User: The target is a ricin B lectin domain-containing protein from Streptomyces, possibly just one domain of it, and the site lies in its loops. The binder is a 63-residue minibinder.

Target sequence: MRRLLTAAAAGAAALGLLGPVTAAHSAPAKAPAQARAQAQAPAAVGQYIWNLHANGEFCLTPKGNGKANGTIVTLWTCTDTAPQRWHRDSRDRLVNDASGKCLTPQGNAYNTNGAVLTLWTCGTNDSQEWSSKTRTLLHAHSFKAITPKGGSVANGVYATLWTNNAYSYQTWGLTGR

Starting binder: MDFKELMRKYFEKNLKKSKDPEAFEALFEDVIDVLEFMEKSGASEEDKAEFAKILLKQMKKLL

The predicted pose of the binder on its target:
Amino acid sequence: MRRLLTAAAAGAAALGLLGPVTAAHSAPAKAPAQARAQAQAPAAVGQYIWNLHANGEFCLTPKGNGKANGTIVTLWTCTDTAPQRWHRDSRDRLVNDASGKCLTPQGNAYNTNGAVLTLWTCGTNDSQEWSSKTRTLLHAHSFKAITPKGGSVANGVYATLWTNNAYSYQTWGLTGR
Amino acid sequence: MDFKELMRKYFEKNLKKSKDPEAFEALFEDVIDVLEFMEKSGASEEDKAEFAKILLKQMKKLL
């Protein structure tokens, strides 16, 4: 029942009395009514971003399915789940479906070879804008390509920025799997 | 110089020689897409020329 509204029945303080002592977790969704209304809308169906190199499918994945600012983005076996889905917004940012955060070079270092990619709150700076329609995924202002660290396509490898050399491991599929 | 036209001519001349025509065509299509993105984004002629040089090298590996 994914369409079930996250009802504002999160009167967390009162819930500890009725159910199992810890069942309510004081889930006071500080979520306003707008959050409930927006939780019912299906997130835009995102795309998996998988590496076109080598054997097997490896997707851009926040490490450990983390949602916090600064979470490193890695390659990980594609699992067809929300942590690995990304959608493009009207400002050409790649927004992670599970966290609502943007793919962002660490420290906004979009013109530095080796810069690690992370999740970060979507803002107005230029570091979060990416090319569309290209298999080599490029930062919009440096033209550096999303590149597995060291050219290795494997679980846990960090996604970084590097000079676009058109290597196969710098190419990505962006459509639904 | 029109780097897209240069790459298109190179692609057409060499497609039949490629040992992996599907990979050759896929690389060519990405080349055109990247050059279009660079032009739209205001990349310098020097940056486009450097990229075109890199791409020719990669396409040659598929011949």
């Amino acid at each position: 029942m994914r369409r079930l509204l996250t009802a504002a029945a999160a009167g967390a303080a009162a819930l500890g009395l009725l159910g199992p002592v810890t069942a309510a977790h004081s889930a006071p969704a500080k979520a306003p009514a707008q959050a409930r209304a927006q939780a019912q809308a299906p997130a835009a169906v995102g795309q998996y971003i998988w590496n076109l190199h080598a054997n097997g499918e490896f997707c851009l994945t926040p490490k450990g399915n983390g949602k916090a600012n600064g979470t490193i983005v890695t390659l990980w076996t594609c699992t067809d789940t929300a942590p690995q889905r990304w959608h493009r917004d009207s400002r050409d940012r790649l927004v992670n479906d599970a966290s609502g955060k943007c793919l962002t070079p660490q420290g906004n270092a979009y013109n530095t070879n080796g810069a690690v990619l992370t999740l970060w709150t979507c803002g107005t700076n230029d570091s979060q804008e990416w090319s569309s329609k290209t298999r080599t995924l490029l930062h919009a202002h440096s033209f550096k390509a999303i590149t597995p660290k060291g050219g290795s396509v494997a679980n846990g490898v960090y996604a970084t920025l590097w000079t676009n050399n058109a290597y196969s491991y710098q190419t990505w599929g962006l459509t639904g799997r | 110089m029109d780097f897209k036209e240069l790459m298109r001519k190179y692609f057409e001349k060499n497609l039949k020689k490629s040992k992996d025509p599907e990979a050759f065509e896929a690389l060519f299509e990405d080349v055109i897409d990247v050059l279009e993105f660079m032009e739209k984004s205001g990349a310098s002629e020097e940056d486009k020329a450097e990229f075109a040089k890199i791409l020719l090298k990669q396409m040659k590996k598929l011949l």

How do they meet?

Advisor: All structures and outcomes here are computed predictions, so experiments might show something different. The binder's second helix sets Asp30 against the target's Arg135 and Thr136, and Asp33 and Val34 against target Thr134. Binder residues Phe37, Met38, Ser41 and Ala43 gather around target Phe143, while the third helix runs along target Asn164, Asn165 and Ala166.

User: With valine in place of the binder's Phe37, does it hold the target any differently?

Advisor: Yes, it is predicted to lose much of its hold. The phenylalanine ring lies against the target's Ser131, Leu138, Ala140 and Phe143, whereas the valine variant cannot be placed reliably. Valine is probably too short to cover this largely nonpolar patch.

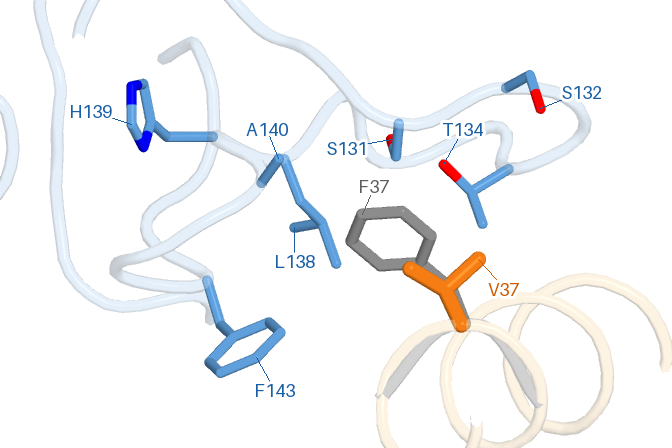
Valine in place of Phe37, laid onto the earlier pose, with the old side chain gray, the new one orange, and target residues including Leu138 and Phe143 blue. Dashes in these pictures mark polar contacts in a single prediction; the text goes by what most predictions agree on, which may be fewer bonds.

User: What would you anticipate from leucine in place of Phe37 with glutamine in place of Ala43?

Advisor: A large decline in predicted binding. Both original residues touch target Phe143, Ala43 from a binder loop, and the variant has no dependable pose. This trial cannot separate the effects of losing the ring and enlarging the loop residue.

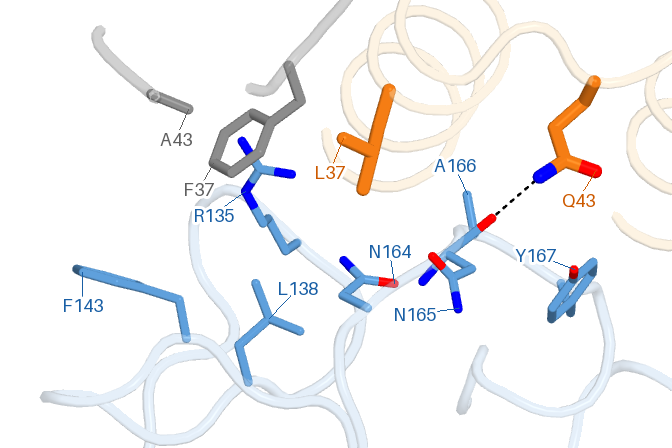
Leucine in place of Phe37 and glutamine in place of Ala43, with target residues including Leu138 and Phe143.

User: Should serine in place of Phe51 be adopted or avoided?

Advisor: Avoided, as modelled binding drops. Phe51, on the third helix, rests against target Asn164. With serine the binder's placement is uncertain, so the contacts offer no firm explanation.

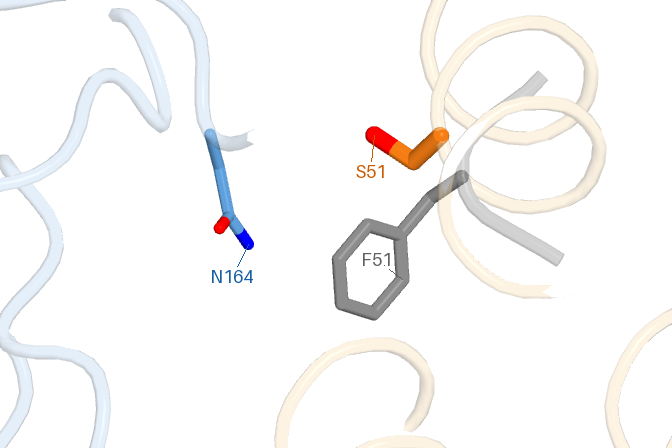
Serine in place of Phe51, with target Asn164.

User: State how tyrosine in place of Gln58 alters the interaction.

Advisor: The predicted interaction is greatly diminished. From the third helix, Gln58 hydrogen-bonds to the backbone of target Asn165 and touches Ala166. No convincing pose emerges with tyrosine, whose rigid ring may be unable to reproduce that fit.

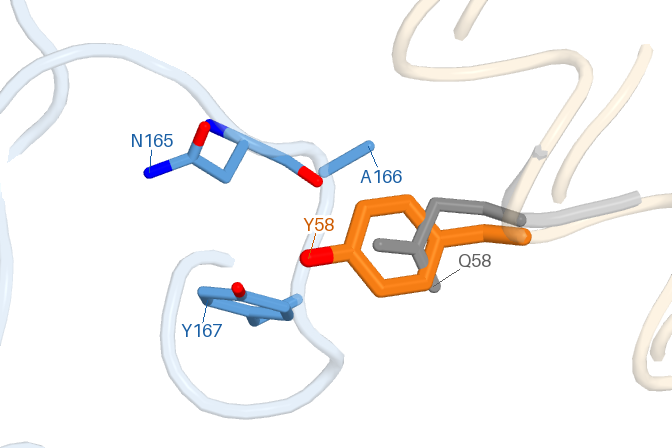
Tyrosine in place of Gln58, laid onto the earlier pose beside target Asn165, Ala166 and Tyr167.

User: Tell me whether glutamate in place of Ala43 improves affinity.

Advisor: No, predicted affinity drops sharply. Alanine's methyl group sits against target Phe143, and the glutamate variant finds no reliable placement. There may be too little room for a longer side chain.

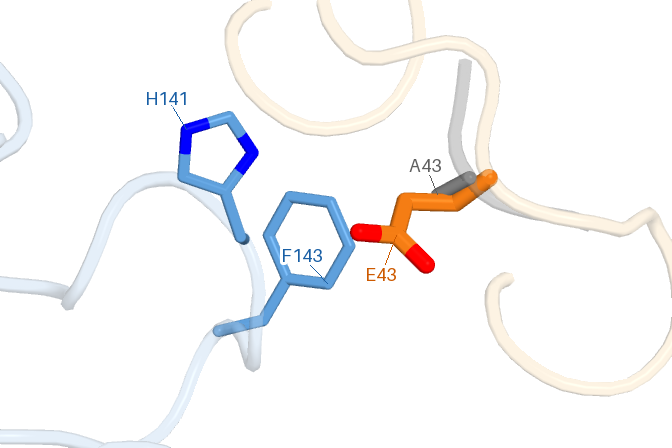
Glutamate in place of Ala43, laid onto the earlier pose beside target His141 and Phe143.

User: Does glutamate in place of Phe37, with histidine in place of Phe51, bring stronger binding?

Advisor: No, computed binding weakens greatly, and the start remains the best design so far. The original rings meet the target's Leu138 patch and Asn164 respectively, but the variant's pose is unresolved. A charge on that nonpolar patch is plausibly costly, though neither substitution is isolated.

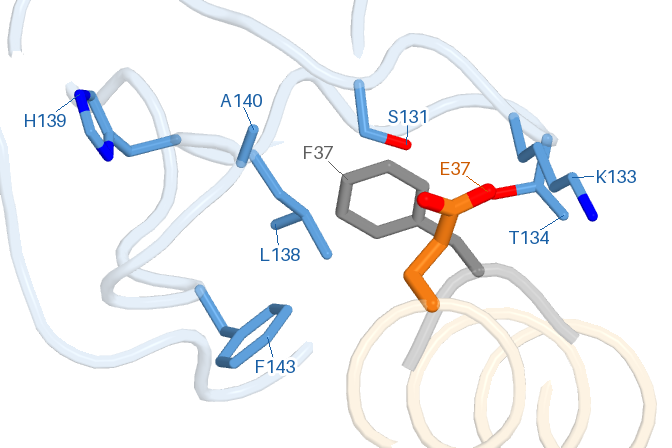
Glutamate in place of Phe37, with target residues including Leu138, Ala140 and Phe143.

User: If we put glutamine in place of Asp47, does the hold change?

Advisor: Yes, the binder is predicted to hold on far better. Asp47, on the third helix, has no steady contact, whereas glutamine reaches target Phe143. A longer, uncharged side chain probably suits that aromatic ring better. Although binder Asp30 loses its hydrogen bond to the target's Arg135 backbone, and binder Gln58 its contact with target Ala166, this becomes the best design so far.

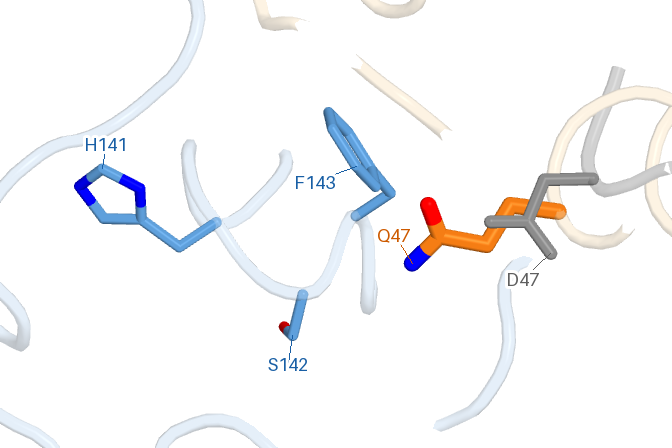
Glutamine in place of Asp47, with target His141, Ser142 and Phe143.

User: On that design, what would you expect from threonine in place of Phe51 and alanine in place of Ile54?

Advisor: An improvement in predicted binding. Threonine only grazes target Asn164, where phenylalanine rested, and alanine keeps isoleucine's contact with target Asn165. Binder Asp30 and Gln58 regain the contacts just lost. Smaller side chains may let the third helix settle more comfortably, but neither earns the credit alone, and the earlier serine shows that shrinking position 51 need not help. Both are carried forward with Gln47.

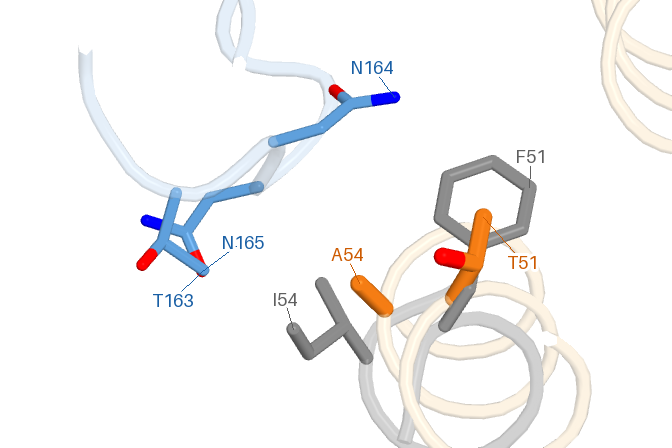
Threonine in place of Phe51 and alanine in place of Ile54, with target Thr163, Asn164 and Asn165.

User: Is glutamine in place of Phe37 one to keep or avoid?

Advisor: One to avoid, as predicted binding falls steeply. The ring's contacts with target Ser131, Leu138, Ala140 and Phe143 give way to an uncertain pose. A flexible, polar amide seems a poor substitute for a broad aromatic surface.

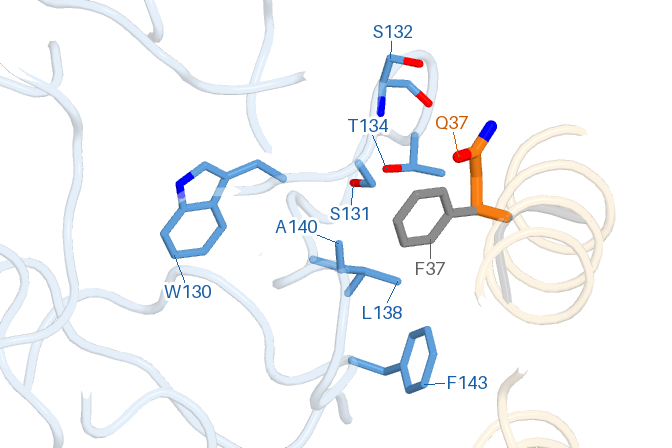
Glutamine in place of Phe37, laid onto the earlier pose near target Ser131, Leu138, Ala140 and Phe143.

User: How does asparagine in place of Gln58 alter the interaction?

Advisor: The modelled interaction is diminished. In the best design so far, glutamine leans on target Ala166, while the shorter asparagine instead hydrogen-bonds to the backbone of Asn165 and Ala166. Those bonds may not repay the lost packing and the cost of shedding water.

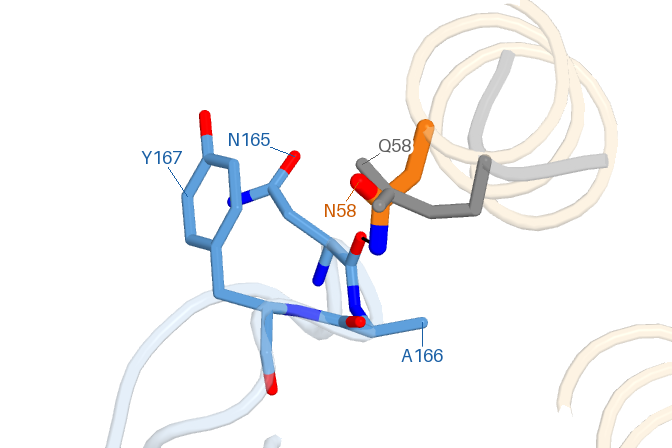
Asparagine in place of Gln58, with target Asn165, Ala166 and Tyr167.

User: Tell me whether isoleucine in place of Val34, with lysine in place of Gln58, improves affinity.

Advisor: No, expected affinity drops a long way. Isoleucine still touches target Thr134 and lysine still touches target Ala166, so the contacts do not explain the loss or show which substitution causes it.

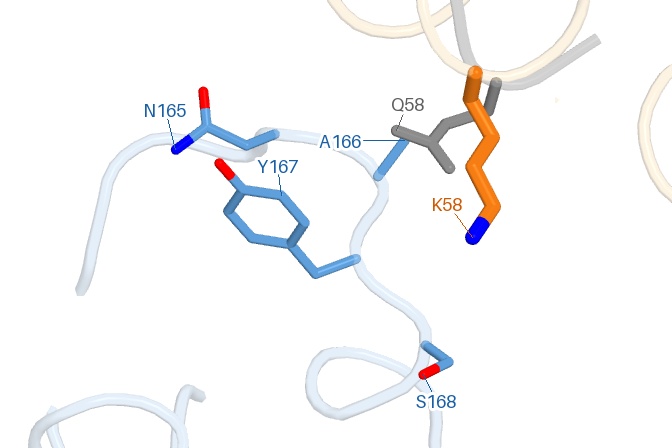
Lysine in place of Gln58, with target Asn165 through Ser168.

User: Does valine in place of Asp30 give stronger binding than the best design so far?

Advisor: No, predicted binding weakens. Aspartate lies against target Arg135 and hydrogen-bonds to its backbone, while valine merely brushes Arg135, Thr136 and Ala166. The pose shifts: binder Phe37 gains target Thr134, but binder Ala54 and Gln58 lose their packing against target Asn165 and Ala166. Aspartate's polar contact probably helps position the binder.

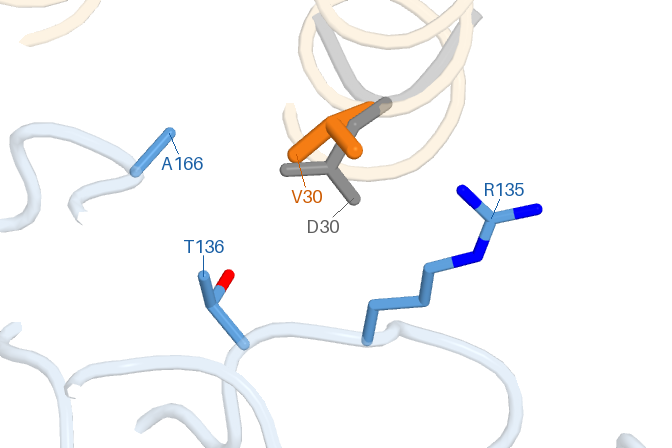
Valine in place of Asp30, with the old binder laid onto the new pose beside target Arg135, Thr136 and Ala166.

User: With Gln47, Thr51 and Ala54 now in the binder, does valine in place of Phe37 change the hold?

Advisor: Yes, the computed hold is again far weaker. Valine meets target Thr134 instead of the ring's whole patch. Binder Gln47 gains a hydrogen bond to the target's His141 backbone, and binder Leu55 and Gln58 reach target Asn165, but Asp30 and Gln58 lose their respective contacts with target Arg135 and Ala166. The new contacts apparently cannot make up for the ring.

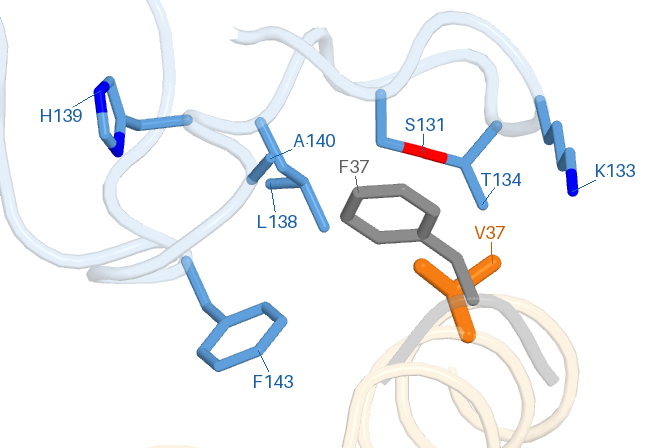
Valine in place of Phe37, with target residues including Thr134, Leu138 and Phe143.

User: What do you anticipate from lysine in place of Gln58 on its own?

Advisor: A large decline in predicted binding, even with binder Val34 unchanged. Lysine touches target Ala166 just as glutamine does, so the contacts leave the loss unexplained. Its extra length or positive charge may suit this loop less well than a neutral amide.

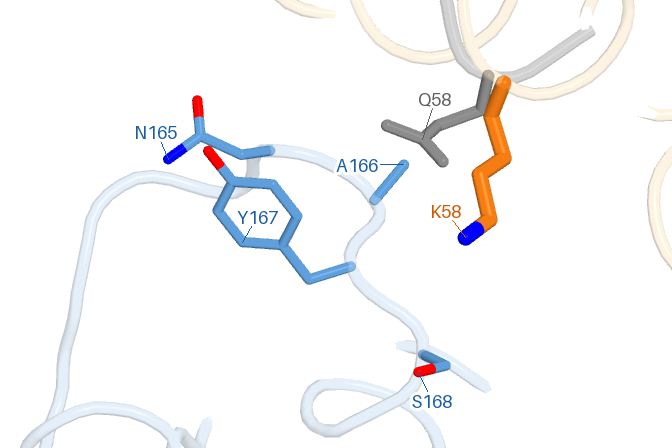
Lysine in place of Gln58, with target Asn165, Ala166, Tyr167 and Ser168.

User: Should leucine in place of Ala43 be adopted or avoided?

Advisor: Avoided, since modelled binding drops steeply. Alanine fits against target Phe143, while leucine leaves no trustworthy pose. Since nonpolar leucine and charged glutamate both fare badly, size is the likelier problem.

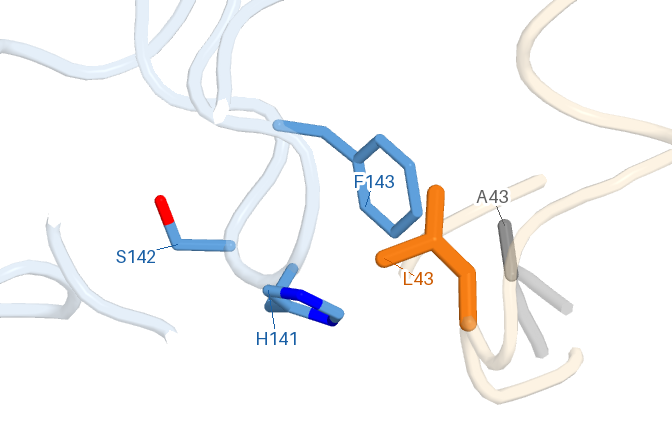
Leucine in place of Ala43, laid onto the earlier pose beside target His141, Ser142 and Phe143.

User: State how threonine in place of Ala26, with lysine in place of Gln58, alters the interaction.

Advisor: The computed interaction is diminished. On the second helix, threonine only skims target Arg135, as alanine does. Lysine keeps the contact with target Ala166 and adds Tyr167. These contacts do not account for the decline, but lysine's result on its own makes it the likelier cause.

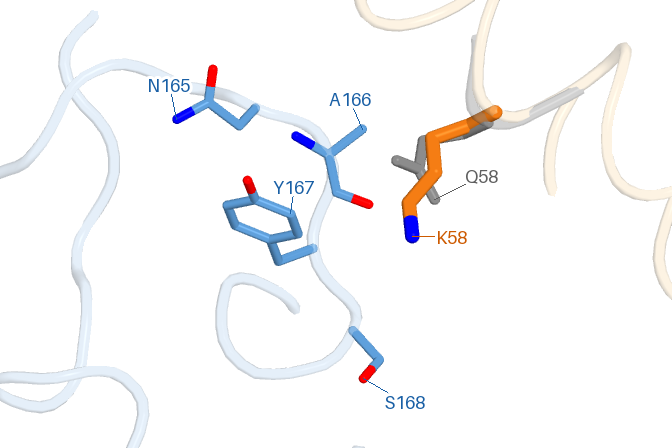
Lysine in place of Gln58, with target residues including Ala166 and Tyr167.

User: Tell me whether tyrosine in place of Leu55 improves affinity.

Advisor: Yes, predicted affinity improves greatly. Leu55, on the third helix, scarcely reaches target Ala166. Tyrosine rests against target Asn164 and Ala166 and hydrogen-bonds to Thr136 and Asn164. A ring tipped with a hydroxyl probably suits this spot because it both fills space and links two polar stretches of the target. Binder Asp30 also trades its backbone hydrogen bond with target Arg135 for a salt bridge to that residue. Tyr55 is carried forward in the best design so far.

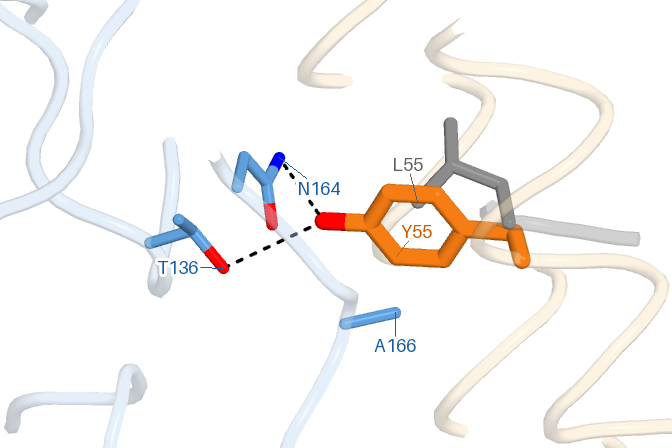
Tyrosine in place of Leu55, with target Thr136, Asn164 and Ala166.

User: Does leucine in place of Ala54 bring stronger binding than that design has?

Advisor: No, modelled binding weakens. Alanine sits against target Asn165, whereas leucine makes only glancing contact with target Thr163 through Ala166. Binder Asp30 loses its salt bridge, though it gains hydrogen bonds to target Arg135 and Thr136. The larger side chain may keep the third helix from seating closely, which would also fit the earlier gain from the pair that removed isoleucine here.

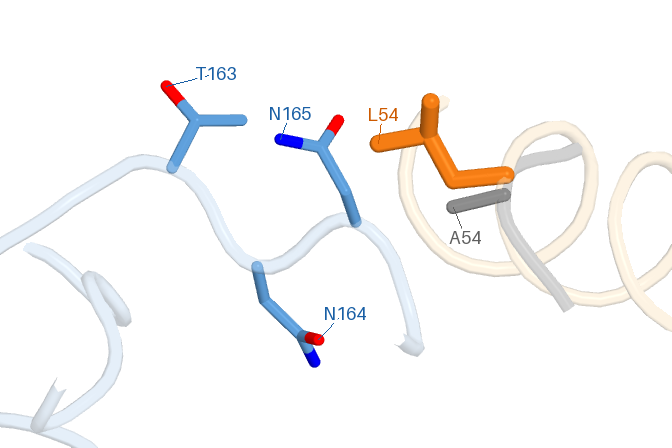
Leucine in place of Ala54, with target Thr163, Asn164 and Asn165.

User: With tyrosine in place of Phe37, does the binder hold on any differently?

Advisor: Not really; the predicted hold is about the same, and phenylalanine stays. Tyrosine keeps the contacts with target Ser131, Ala140 and Phe143, though not Leu138. It is the only replacement tried here that is tolerated, which suggests that the aromatic ring is what matters.

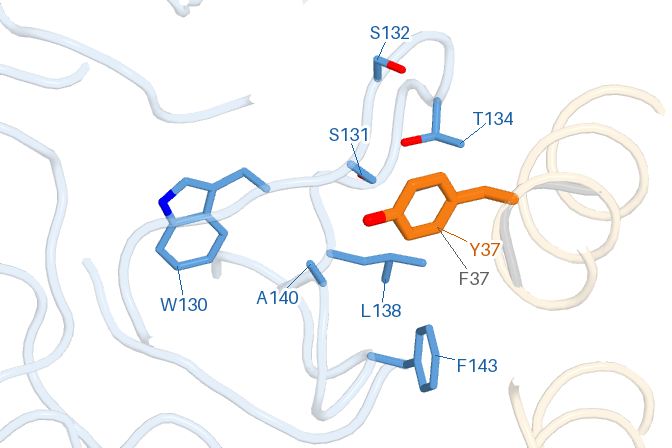
Tyrosine in place of Phe37, with the old binder laid onto the new pose near target Ser131, Leu138, Ala140 and Phe143.

User: Which design ranks highest overall?

Advisor: The one with glutamine in place of Asp47, threonine in place of Phe51, alanine in place of Ile54 and tyrosine in place of Leu55. It is predicted to bind far better than the start, and its interface is modelled with confidence.

Final binder: MDFKELMRKYFEKNLKKSKDPEAFEALFEDVIDVLEFMEKSGASEEQKAETAKAYLKQMKKLL

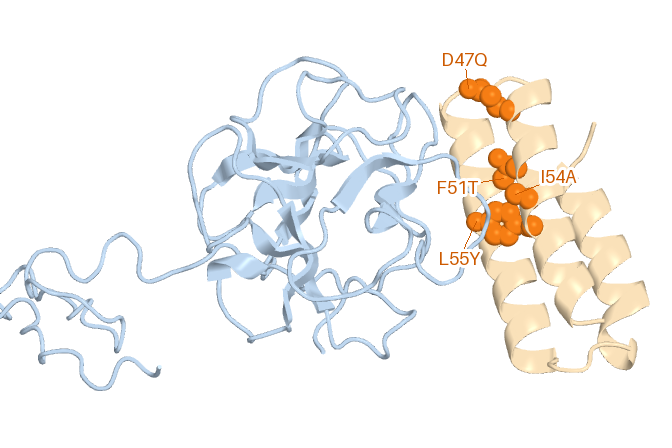
The whole final complex, with the target pale blue, the binder pale orange, and binder Gln47, Thr51, Ala54 and Tyr55 as orange spheres.

User: What does this target want from a binder?

Advisor: The predictions favor an aromatic ring at binder position 37, over the target's patch of Ser131, Leu138, Ala140 and Phe143. Around target Phe143, they favor a small alanine at 43 and a neutral glutamine at 47. Aspartate at 30 pairs with target Arg135, and tyrosine at 55 bridges target Thr136 and Asn164. Along the target's Asn164 to Tyr167 loop, the preferred residues are glutamine at 58 and alanine at 54, the latter accompanied by threonine at 51, whose own contribution is unknown.

They argue against nonaromatic residues at 37, larger side chains at 43 or 54, valine at 30, serine at 51, and tyrosine, asparagine or lysine at 58.